Designing a nanobody against a cupin domain-containing protein

The target, a cupin domain-containing protein from Pseudomonadota: MKCLRIYADAQGESHFEDIDIPLTPLELFPNIPPIYLSTWEQVKAVRFGWVPAGLKEADWHTTPVRQFVIWMTGWVEFETSDGDTRHCEPGTVVLCEDTVGKGHRSRHPEEGQFNVFIPLAD

The starting nanobody: QVQLQESGGGLVQAGGSLRLSCAASGSNLSNAFMDWDRQAPGKQRELVATINEVGRTNYADSVKGRFTISRDNAKNTVYLQMNSLKPEDTAVYYCNAMADSPYWWYKEYWGQGTQVTVSS

Structure prediction before any mutation:
């Protein structure tokens, strides 16, 4: 499963990395295709959010803790301090690890969008 | 500026009890996700107990039935009641808050830690 990673290097500059979350098959029933599952992730909490209509851009900020973020509706565009950008369709899984340094910017659709924050346990 | 200050640590014999307090200043943390973590010498930090803004709690298996996390929002304070203490509970205990920040994200705050020592 594709995941977009945002991280900070030793100089505090943020970057993207395309990573994969491994999925392995689980046979639930005979003669039915398996489902595919990752390993368990330990999380601290789950929090749902609404980014309102008219918020177009969040300025440079770091991620408060290591977390997954999933934008449930609408696109999101991330910008890292190395000058790179990534446009994410709804449902893109983002691993945010830029907890120090320059952080990232984000741009959001005019109509607003829902997201989920999943801070990891560590 | 948000600050968390732990208190109530100390030396206690096995089987005893302690109550840790975490007093917050610089912000009202009634809507924060709060937790207690501990770190023994040479070990990684371990999540001990969590409490959300509506009082839902979770505990590490190693402390279930012995420890109770609670909050008093009027005093801006979170507590950890530790009963039936064991030498394995010896650690520095840290208070943590994940508190609201500008509308699209939150911040994490740590206290300085309080030492708990359980003698056999």
């Amino acid at each position: 499963m594709k995941c977009l990673r945002i991280y900070a290097d030793a100089q505090g500059e943020s970057h993207f990395e395309d990573i994969d979350i491994p999925l392995t098959p689980l046979e639930l029933f005979p003669n039915i295709p398996p489902i595919y599952l990752s390993t368990w992730e330990q999380v601290k909490a789950v929090r749902f959010g609404w980014v309102p209509a008219g918020l177009k851009e969040a300025d440079w900020h770091t991620t408060p803790v290591r977390q997954f973020v999933i934008w449930m509706t609408g696109w999101v565009e991330f910008e890292t301090s190395d000058g790179d950008t990534r446009h994410c369709e709804p449902g893109t899984v983002v691993l945010c690890e830029d907890t120090v340094g320059k952080g990232h910017r984000s741009r959001h659709p005019e109509e607003g969008q829902f997201n989920v924050f999943i801070p990891l346990a560590d | 500026q948000v600050q968390l200050q732990e208190s109530g640590g100390g030396l206690v014999q096995a089987g005893g009890s302690l109550r840790l307090s975490c007093a917050a200043s610089g912000s009202n943390l009634s809507n924060a996700f709060m937790d207690w973590d501990r770190q023994a010498p040479g070990k990684q930090r371990e999540l001990v107990a969590t409490i959300n803004e509506v009082g839902r709690t979770n505990y590490a298996d190693s402390v279930k039935g012995r420890f109770t996390i609670s909050r008093d929002n009027a005093k801006n304070t979170v507590y950890l009641q530790m009963n039936s203490l064991k030498p394995e509970d010896t650690a520095v205990y840290y208070c943590n808050a994940m508190a609201d920040s500008p509308y699209w994200w939150y911040k994490e705050y740590w206290g300085q830690g309080t030492q708990v020592t359980v003698s056999s």

Residues are numbered sequentially along each chain, without an antibody numbering scheme. All structures and binding effects here are computed, and however plausible they seem, none has been measured.

The starting site combines charged and nonpolar surfaces. The target's Lys44 forms salt bridges with binder Asp35 in CDR1 and Glu108 in CDR3. Binder Phe33 rests against Lys44 and Ala45, and Met98 against Lys44 and Pro119. Elsewhere in CDR3, Asp100 pairs with the target's Arg47, Trp104 touches its His61, and Tyr106 lies on its Pro64 and Val65 while hydrogen bonding to Gln67. Framework Arg45 hydrogen bonds to the backbone of target Asp122. All mutations are in the binder. Each variant is made from the running best, initially this design, and compared with it.

1. The combination F33L, D35R, N96S and Y106N is predicted to strongly disfavor binding. No reliable pose emerges, so explanations rest on the old contacts. Arginine replaces the acidic partner of target Lys44 and may repel it, while the rings that covered target Ala45, Pro64 and Val65 disappear. Binder Asn96 only grazed Lys44.

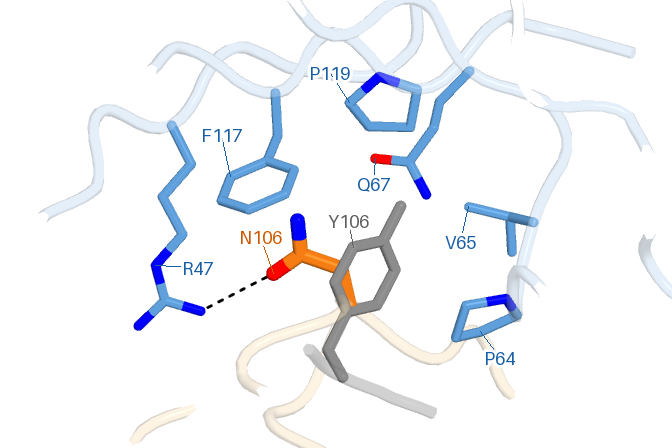
Y106N near target Pro64, Val65 and Gln67, with the old side chain gray, the new one orange and target residues blue. Dashes in these pictures mark polar contacts in a single prediction; the text follows the consensus of the predictions, so the two can differ.

2. I'd call F33L, D35G and Y106D a predicted loser by a wide margin, again without a dependable pose. Glycine cannot pair with target Lys44, and aspartate would bring a charge to the nonpolar Pro64 and Val65. Removing the same two binder rings may also contribute.

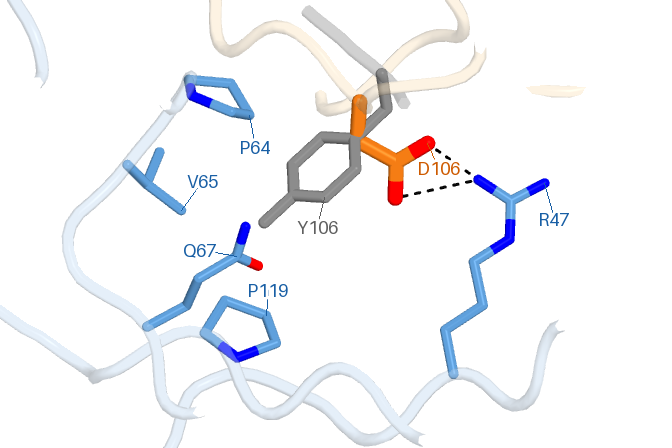
Y106D beside target Pro64, Val65 and Gln67.

3. M98W, A99V, W105Q and Y106F give a design expected to bind better than the running best. Trp98 keeps methionine's contacts with target Lys44 and Pro119 and adds Val65. Phe106 gives up the hydrogen bond to Gln67 but touches Pro119 as well as Pro64 and Val65. Gln105 rests on Pro64, whereas tryptophan only brushed His61, and Val99 makes no lasting contact. Binder Tyr103 also reaches target Ala58, while Glu108 loses its salt bridge. Broader nonpolar packing plausibly outweighs the lost polar bonds, though no single mutation can be credited. All four carry forward.

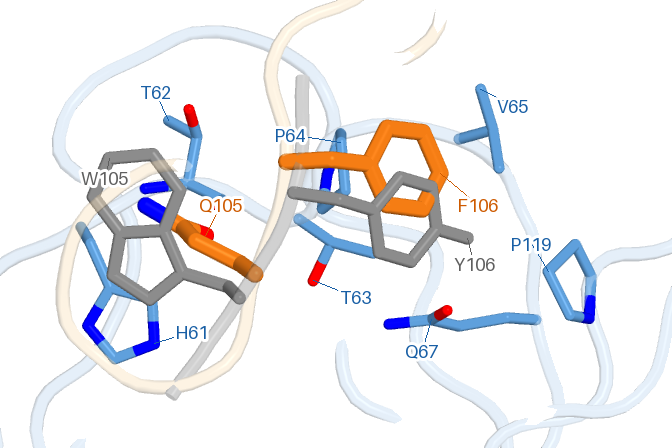
Y106F and W105Q with target His61, Pro64, Val65, Gln67 and Pro119.

4. With F33W, D100N, F106H and E108A, predicted affinity worsens sharply, and the binder's placement becomes uncertain. Asparagine lacks the charge that paired with target Arg47, and histidine is a more polar cover for Pro64, Val65 and Pro119. Alanine offers less surface to Val65, and tryptophan may crowd Lys44 and Ala45.

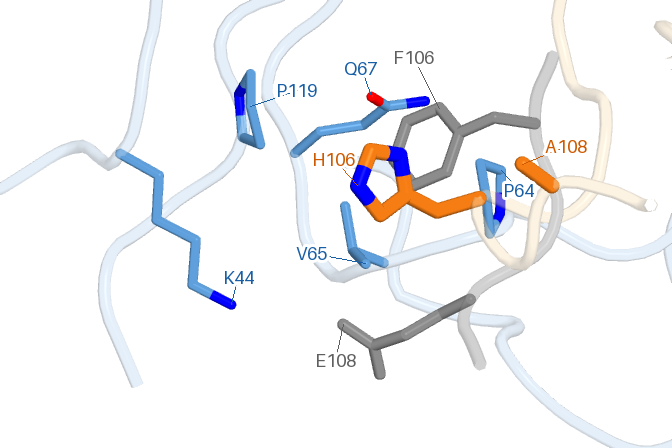
F106H and E108A near target Lys44, Pro64, Val65 and Pro119.

5. Together, D100E, Y103S, F106V and E108P heavily disfavor binding in the model, which yields no convincing complex. Glutamate keeps the charge facing target Arg47 but lengthens its reach. Serine and valine remove the rings on Ala58 and Asp59 and on the patch around Pro64. Proline, replacing a contact with Val65, may also distort CDR3.

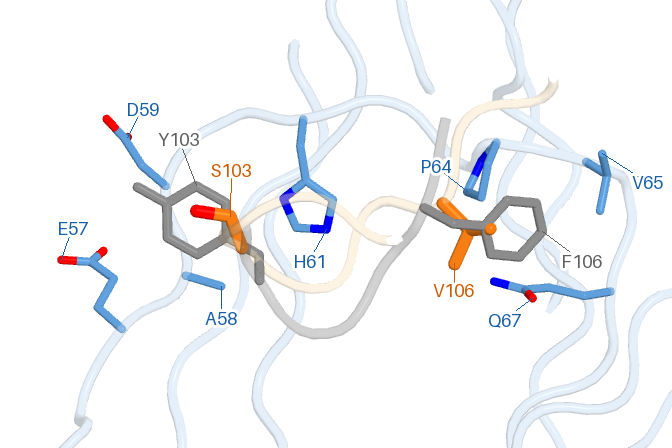
F106V and Y103S, laid onto the earlier design's pose, with target Ala58, Asp59, Pro64 and Val65.

6. I'd rate D100S, W104N and F106N a heavy loser for predicted binding, with no trustworthy pose. In the running best, Trp104 nestles among target Val51, Leu55, Ala58, His108 and Phe117. A small, polar asparagine probably cannot fill that largely hydrophobic pocket or replace Phe106, and serine forfeits the salt bridge to Arg47.

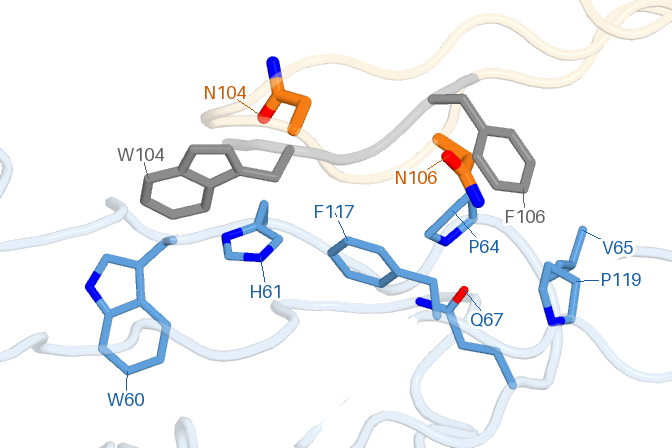
W104N and F106N, superimposed on the earlier design's pose, near target Pro64, Val65, Phe117 and Pro119.

7. D100Y, Y103N and W104R likely make a much poorer binder than the running best, and its position is unresolved. Arginine is large, but would put a charge among target Val51, Leu55 and Phe117, suggesting that size alone is insufficient. The variant also removes the acid facing Arg47 and the ring on Ala58 and Asp59.

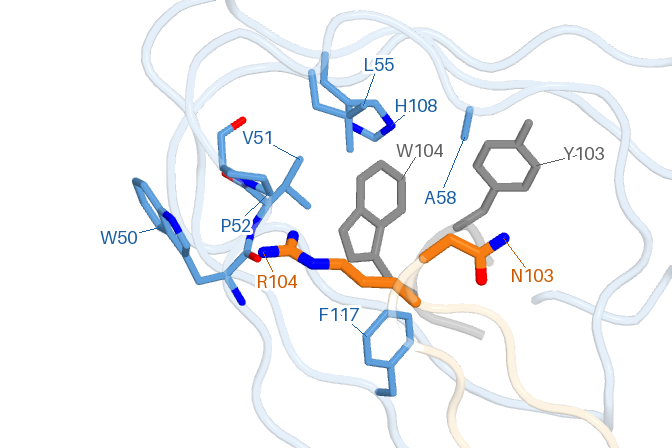
W104R and Y103N, overlaid on the earlier design's pose, with target Val51, Leu55, Ala58, His108 and Phe117.

8. After E53K, D100T and Y103R, computed affinity falls steeply, and no credible pose remains. Binder Glu53 in CDR2 had no steady contact. The likelier causes are threonine's inability to balance the charge of target Arg47 and the loss of tyrosine's flat face against Ala58 and Asp59.

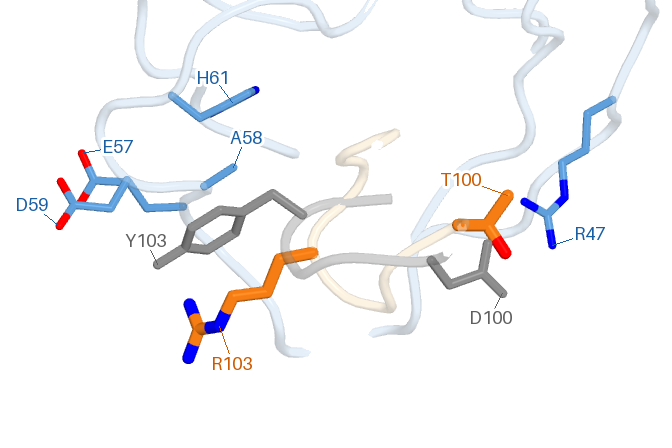
Y103R and D100T, placed on the earlier design's pose, near target Arg47, Ala58 and Asp59.

9. The set D35S, S101G and K107D is predicted to favor binding. Ser35 replaces aspartate's salt bridge and packing against target Lys44 with a hydrogen bond. CDR3 positions 101 and 107 have no steady contact before or after, so the contacts do not readily explain the gain. A neutral serine may be easier to bury, or the loop may settle differently. All three mutations join the running best.

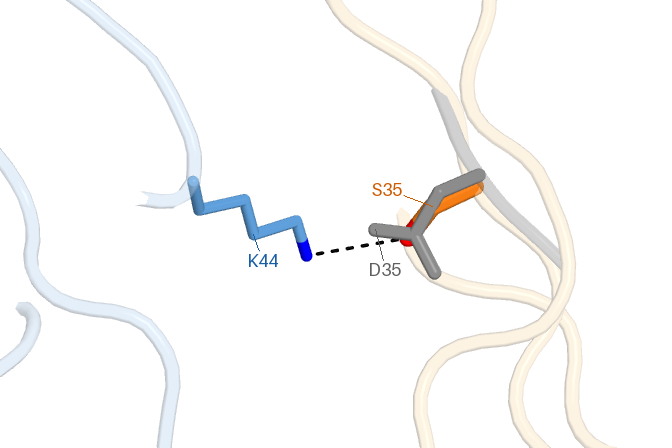
D35S beside target Lys44.

10. I'd call T50V, N96A and F106L a substantial loser for modelled binding. Ala96 loses the hydrogen bond that asparagine now makes to target Lys44, and Val50 in CDR2 loses threonine's faint touch on it. Leu106 keeps Val65 and Pro119 but no longer covers Pro64, suggesting that this patch prefers a broad ring. A new salt bridge from binder Asp37 to Lys44 does not compensate.

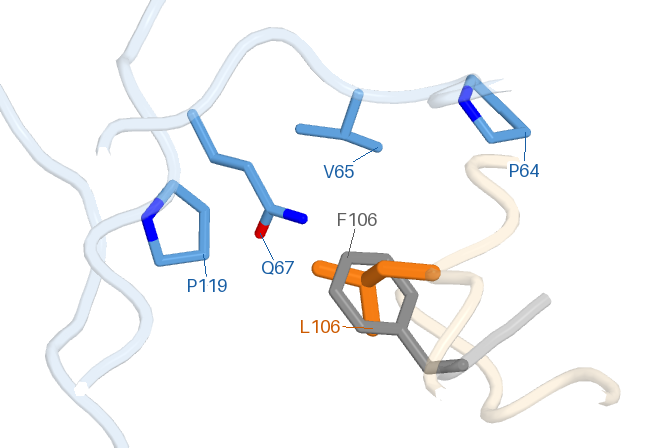
F106L with target Pro64, Val65, Gln67 and Pro119.

11. S35D, W98M and Q105G produce what is likely a far weaker binder than the running best. Met98 touches target Lys44 but loses Val65 and Pro119. Glycine removes Gln105's current hydrogen bond to Gln67 and its packing on Phe117, and framework Leu47 loses contact with Lys44. Binder Asp35 and Glu108 both regain salt bridges to that lysine, which apparently cannot offset these losses.

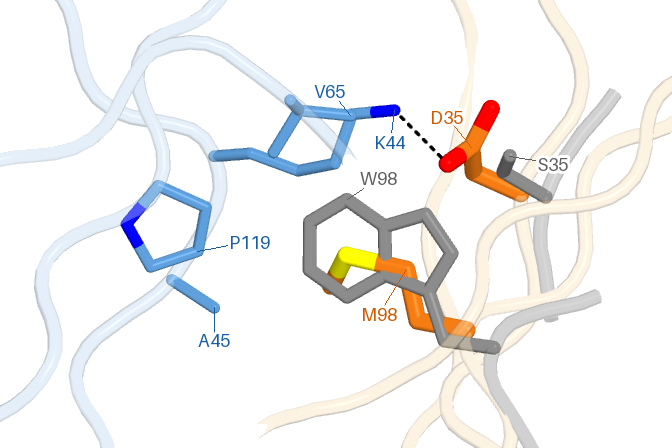
W98M and S35D near target Lys44, Ala45, Val65 and Pro119.

12. With D100Y, F106Q and E108Y, expected affinity drops greatly, and the binder finds no well-defined position. Tyrosine cannot reproduce the salt bridge to target Arg47, and glutamine presents a polar amide to Pro64, Val65 and Pro119. Any benefit from a ring near Val65 at position 108 is undetectable in this company.

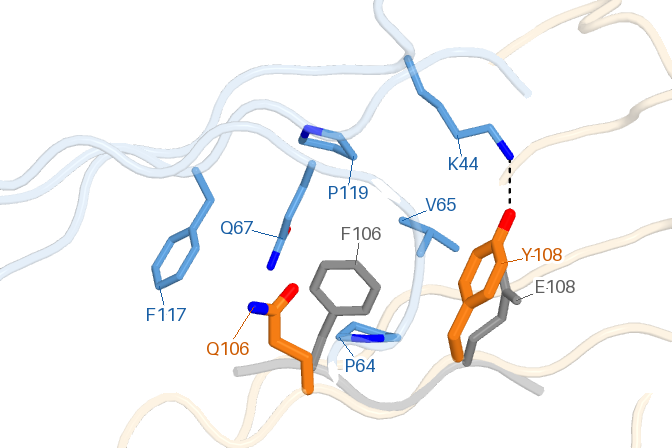
F106Q and E108Y near target Lys44, Pro64, Val65 and Pro119.

13. Y103H, F106L and E108K are together predicted to disfavor binding severely, leaving the pose in doubt. Histidine offers a smaller ring where tyrosine covered target Ala58, Asp59 and His61. Leucine left Pro64 uncovered in variant 10, and the new lysine may be repelled by nearby target Lys44.

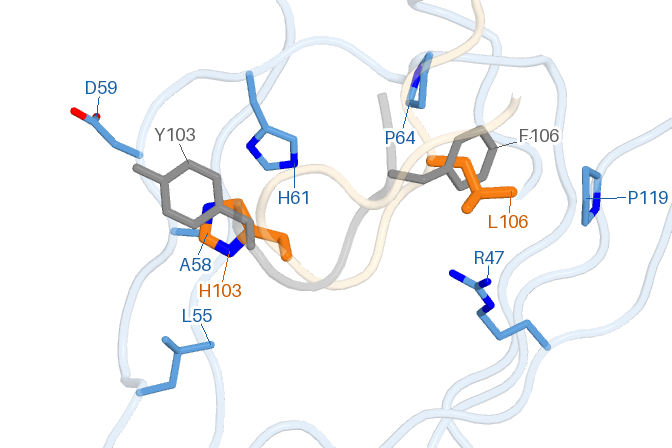
Y103H and F106L with target Ala58, Asp59, His61, Pro64 and Pro119.

14. I'd judge L29I, V54D, R56S and W98M a major loser for computed binding. The first three, in CDR1 and CDR2, have no steady target contact in either form. Met98 again keeps only target Lys44, losing Val65 and Pro119, while binder Glu108 recovers its salt bridge. This points to the value of tryptophan at 98, although the other mutations could act indirectly.

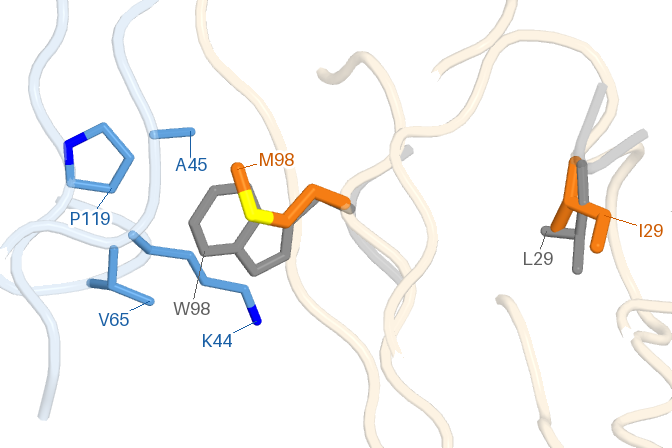
W98M and L29I, shown with target Lys44, Ala45, Val65 and Pro119.

15. S35Q, Y103V and Q105W likely give a much worse binder than the running best, with no secure placement. Glutamine may be too long for serine's bond to target Lys44, and valine too short to span Ala58, Asp59 and His61. Tryptophan, which the starting design accommodated at 105, replaces the amide bonded to Gln67.

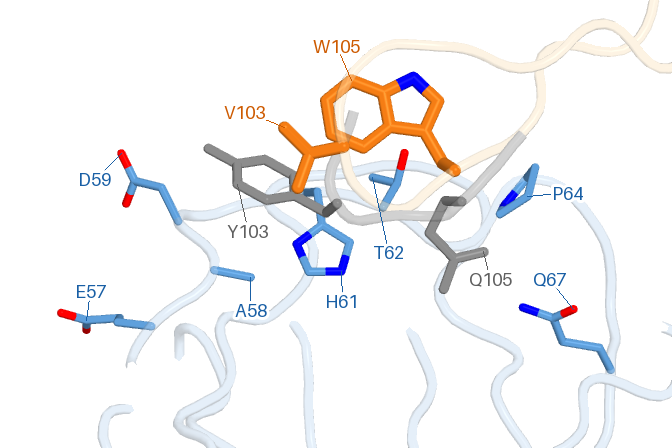
Q105W and Y103V near target Ala58, Asp59, His61 and Gln67.

16. With F33Y, W98F and E108K, predicted affinity declines markedly, and no firm pose is found. Tyrosine adds a hydroxyl near target Lys44 and Ala45, and phenylalanine may be too small to bridge Lys44, Val65 and Pro119. Both are conservative mutations, so the charge reversal near Lys44 could matter as much.

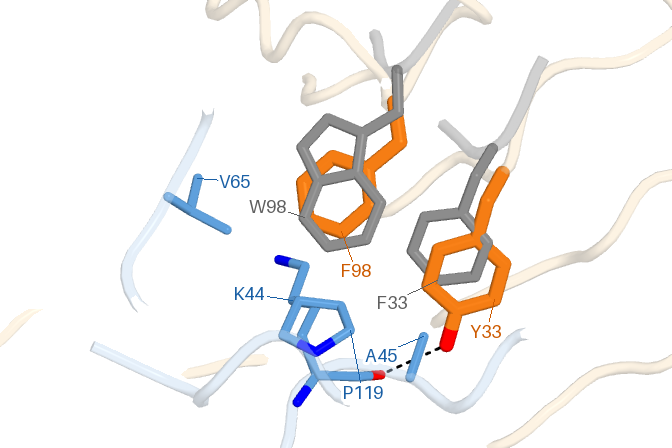
W98F and F33Y beside target Lys44, Ala45, Val65 and Pro119.

The overall best is variant 9, which carries D35S, M98W, A99V, S101G, W105Q, Y106F and K107D. It is predicted to bind far better than the starting design, with moderate confidence in the modelled interface.

Its sequence: QVQLQESGGGLVQAGGSLRLSCAASGSNLSNAFMSWDRQAPGKQRELVATINEVGRTNYADSVKGRFTISRDNAKNTVYLQMNSLKPEDTAVYYCNAWVDGPYWQFDEYWGQGTQVTVSS

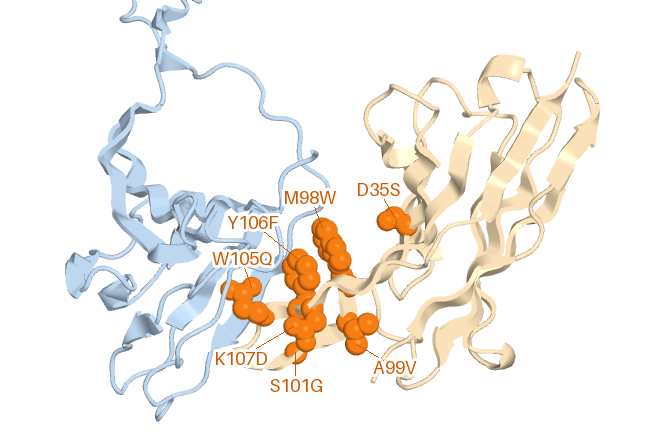
The whole final complex, with the target pale blue, the binder pale orange and side chains that differ from the start as orange spheres.

For this target, the predictions favor an aromatic CDR3 supported by a few polar contacts, though mutations always came in groups and individual roles remain inferences. Binder Trp98 spans target Lys44, Val65 and Pro119, and Phe106 covers Pro64, Val65 and Pro119. Binder Trp104 fills the pocket of target Val51, Leu55, Ala58, Trp71, His108 and Phe117, while Tyr103 lies along Ala58, Asp59 and His61. Variants with smaller or more polar side chains at these positions consistently fare worse.

The favored polar partners are binder Asp100 for target Arg47, Gln105 for target Gln67, and the neutral Ser35 and Asn96 for target Lys44, which binder Phe33 and Leu47 also flank. Binder Glu108 rests on target Val65. The predictions argue against removing the acid at 100, placing positive charge at 35 or 108, and giving up nonpolar coverage in exchange for more salt bridges to Lys44.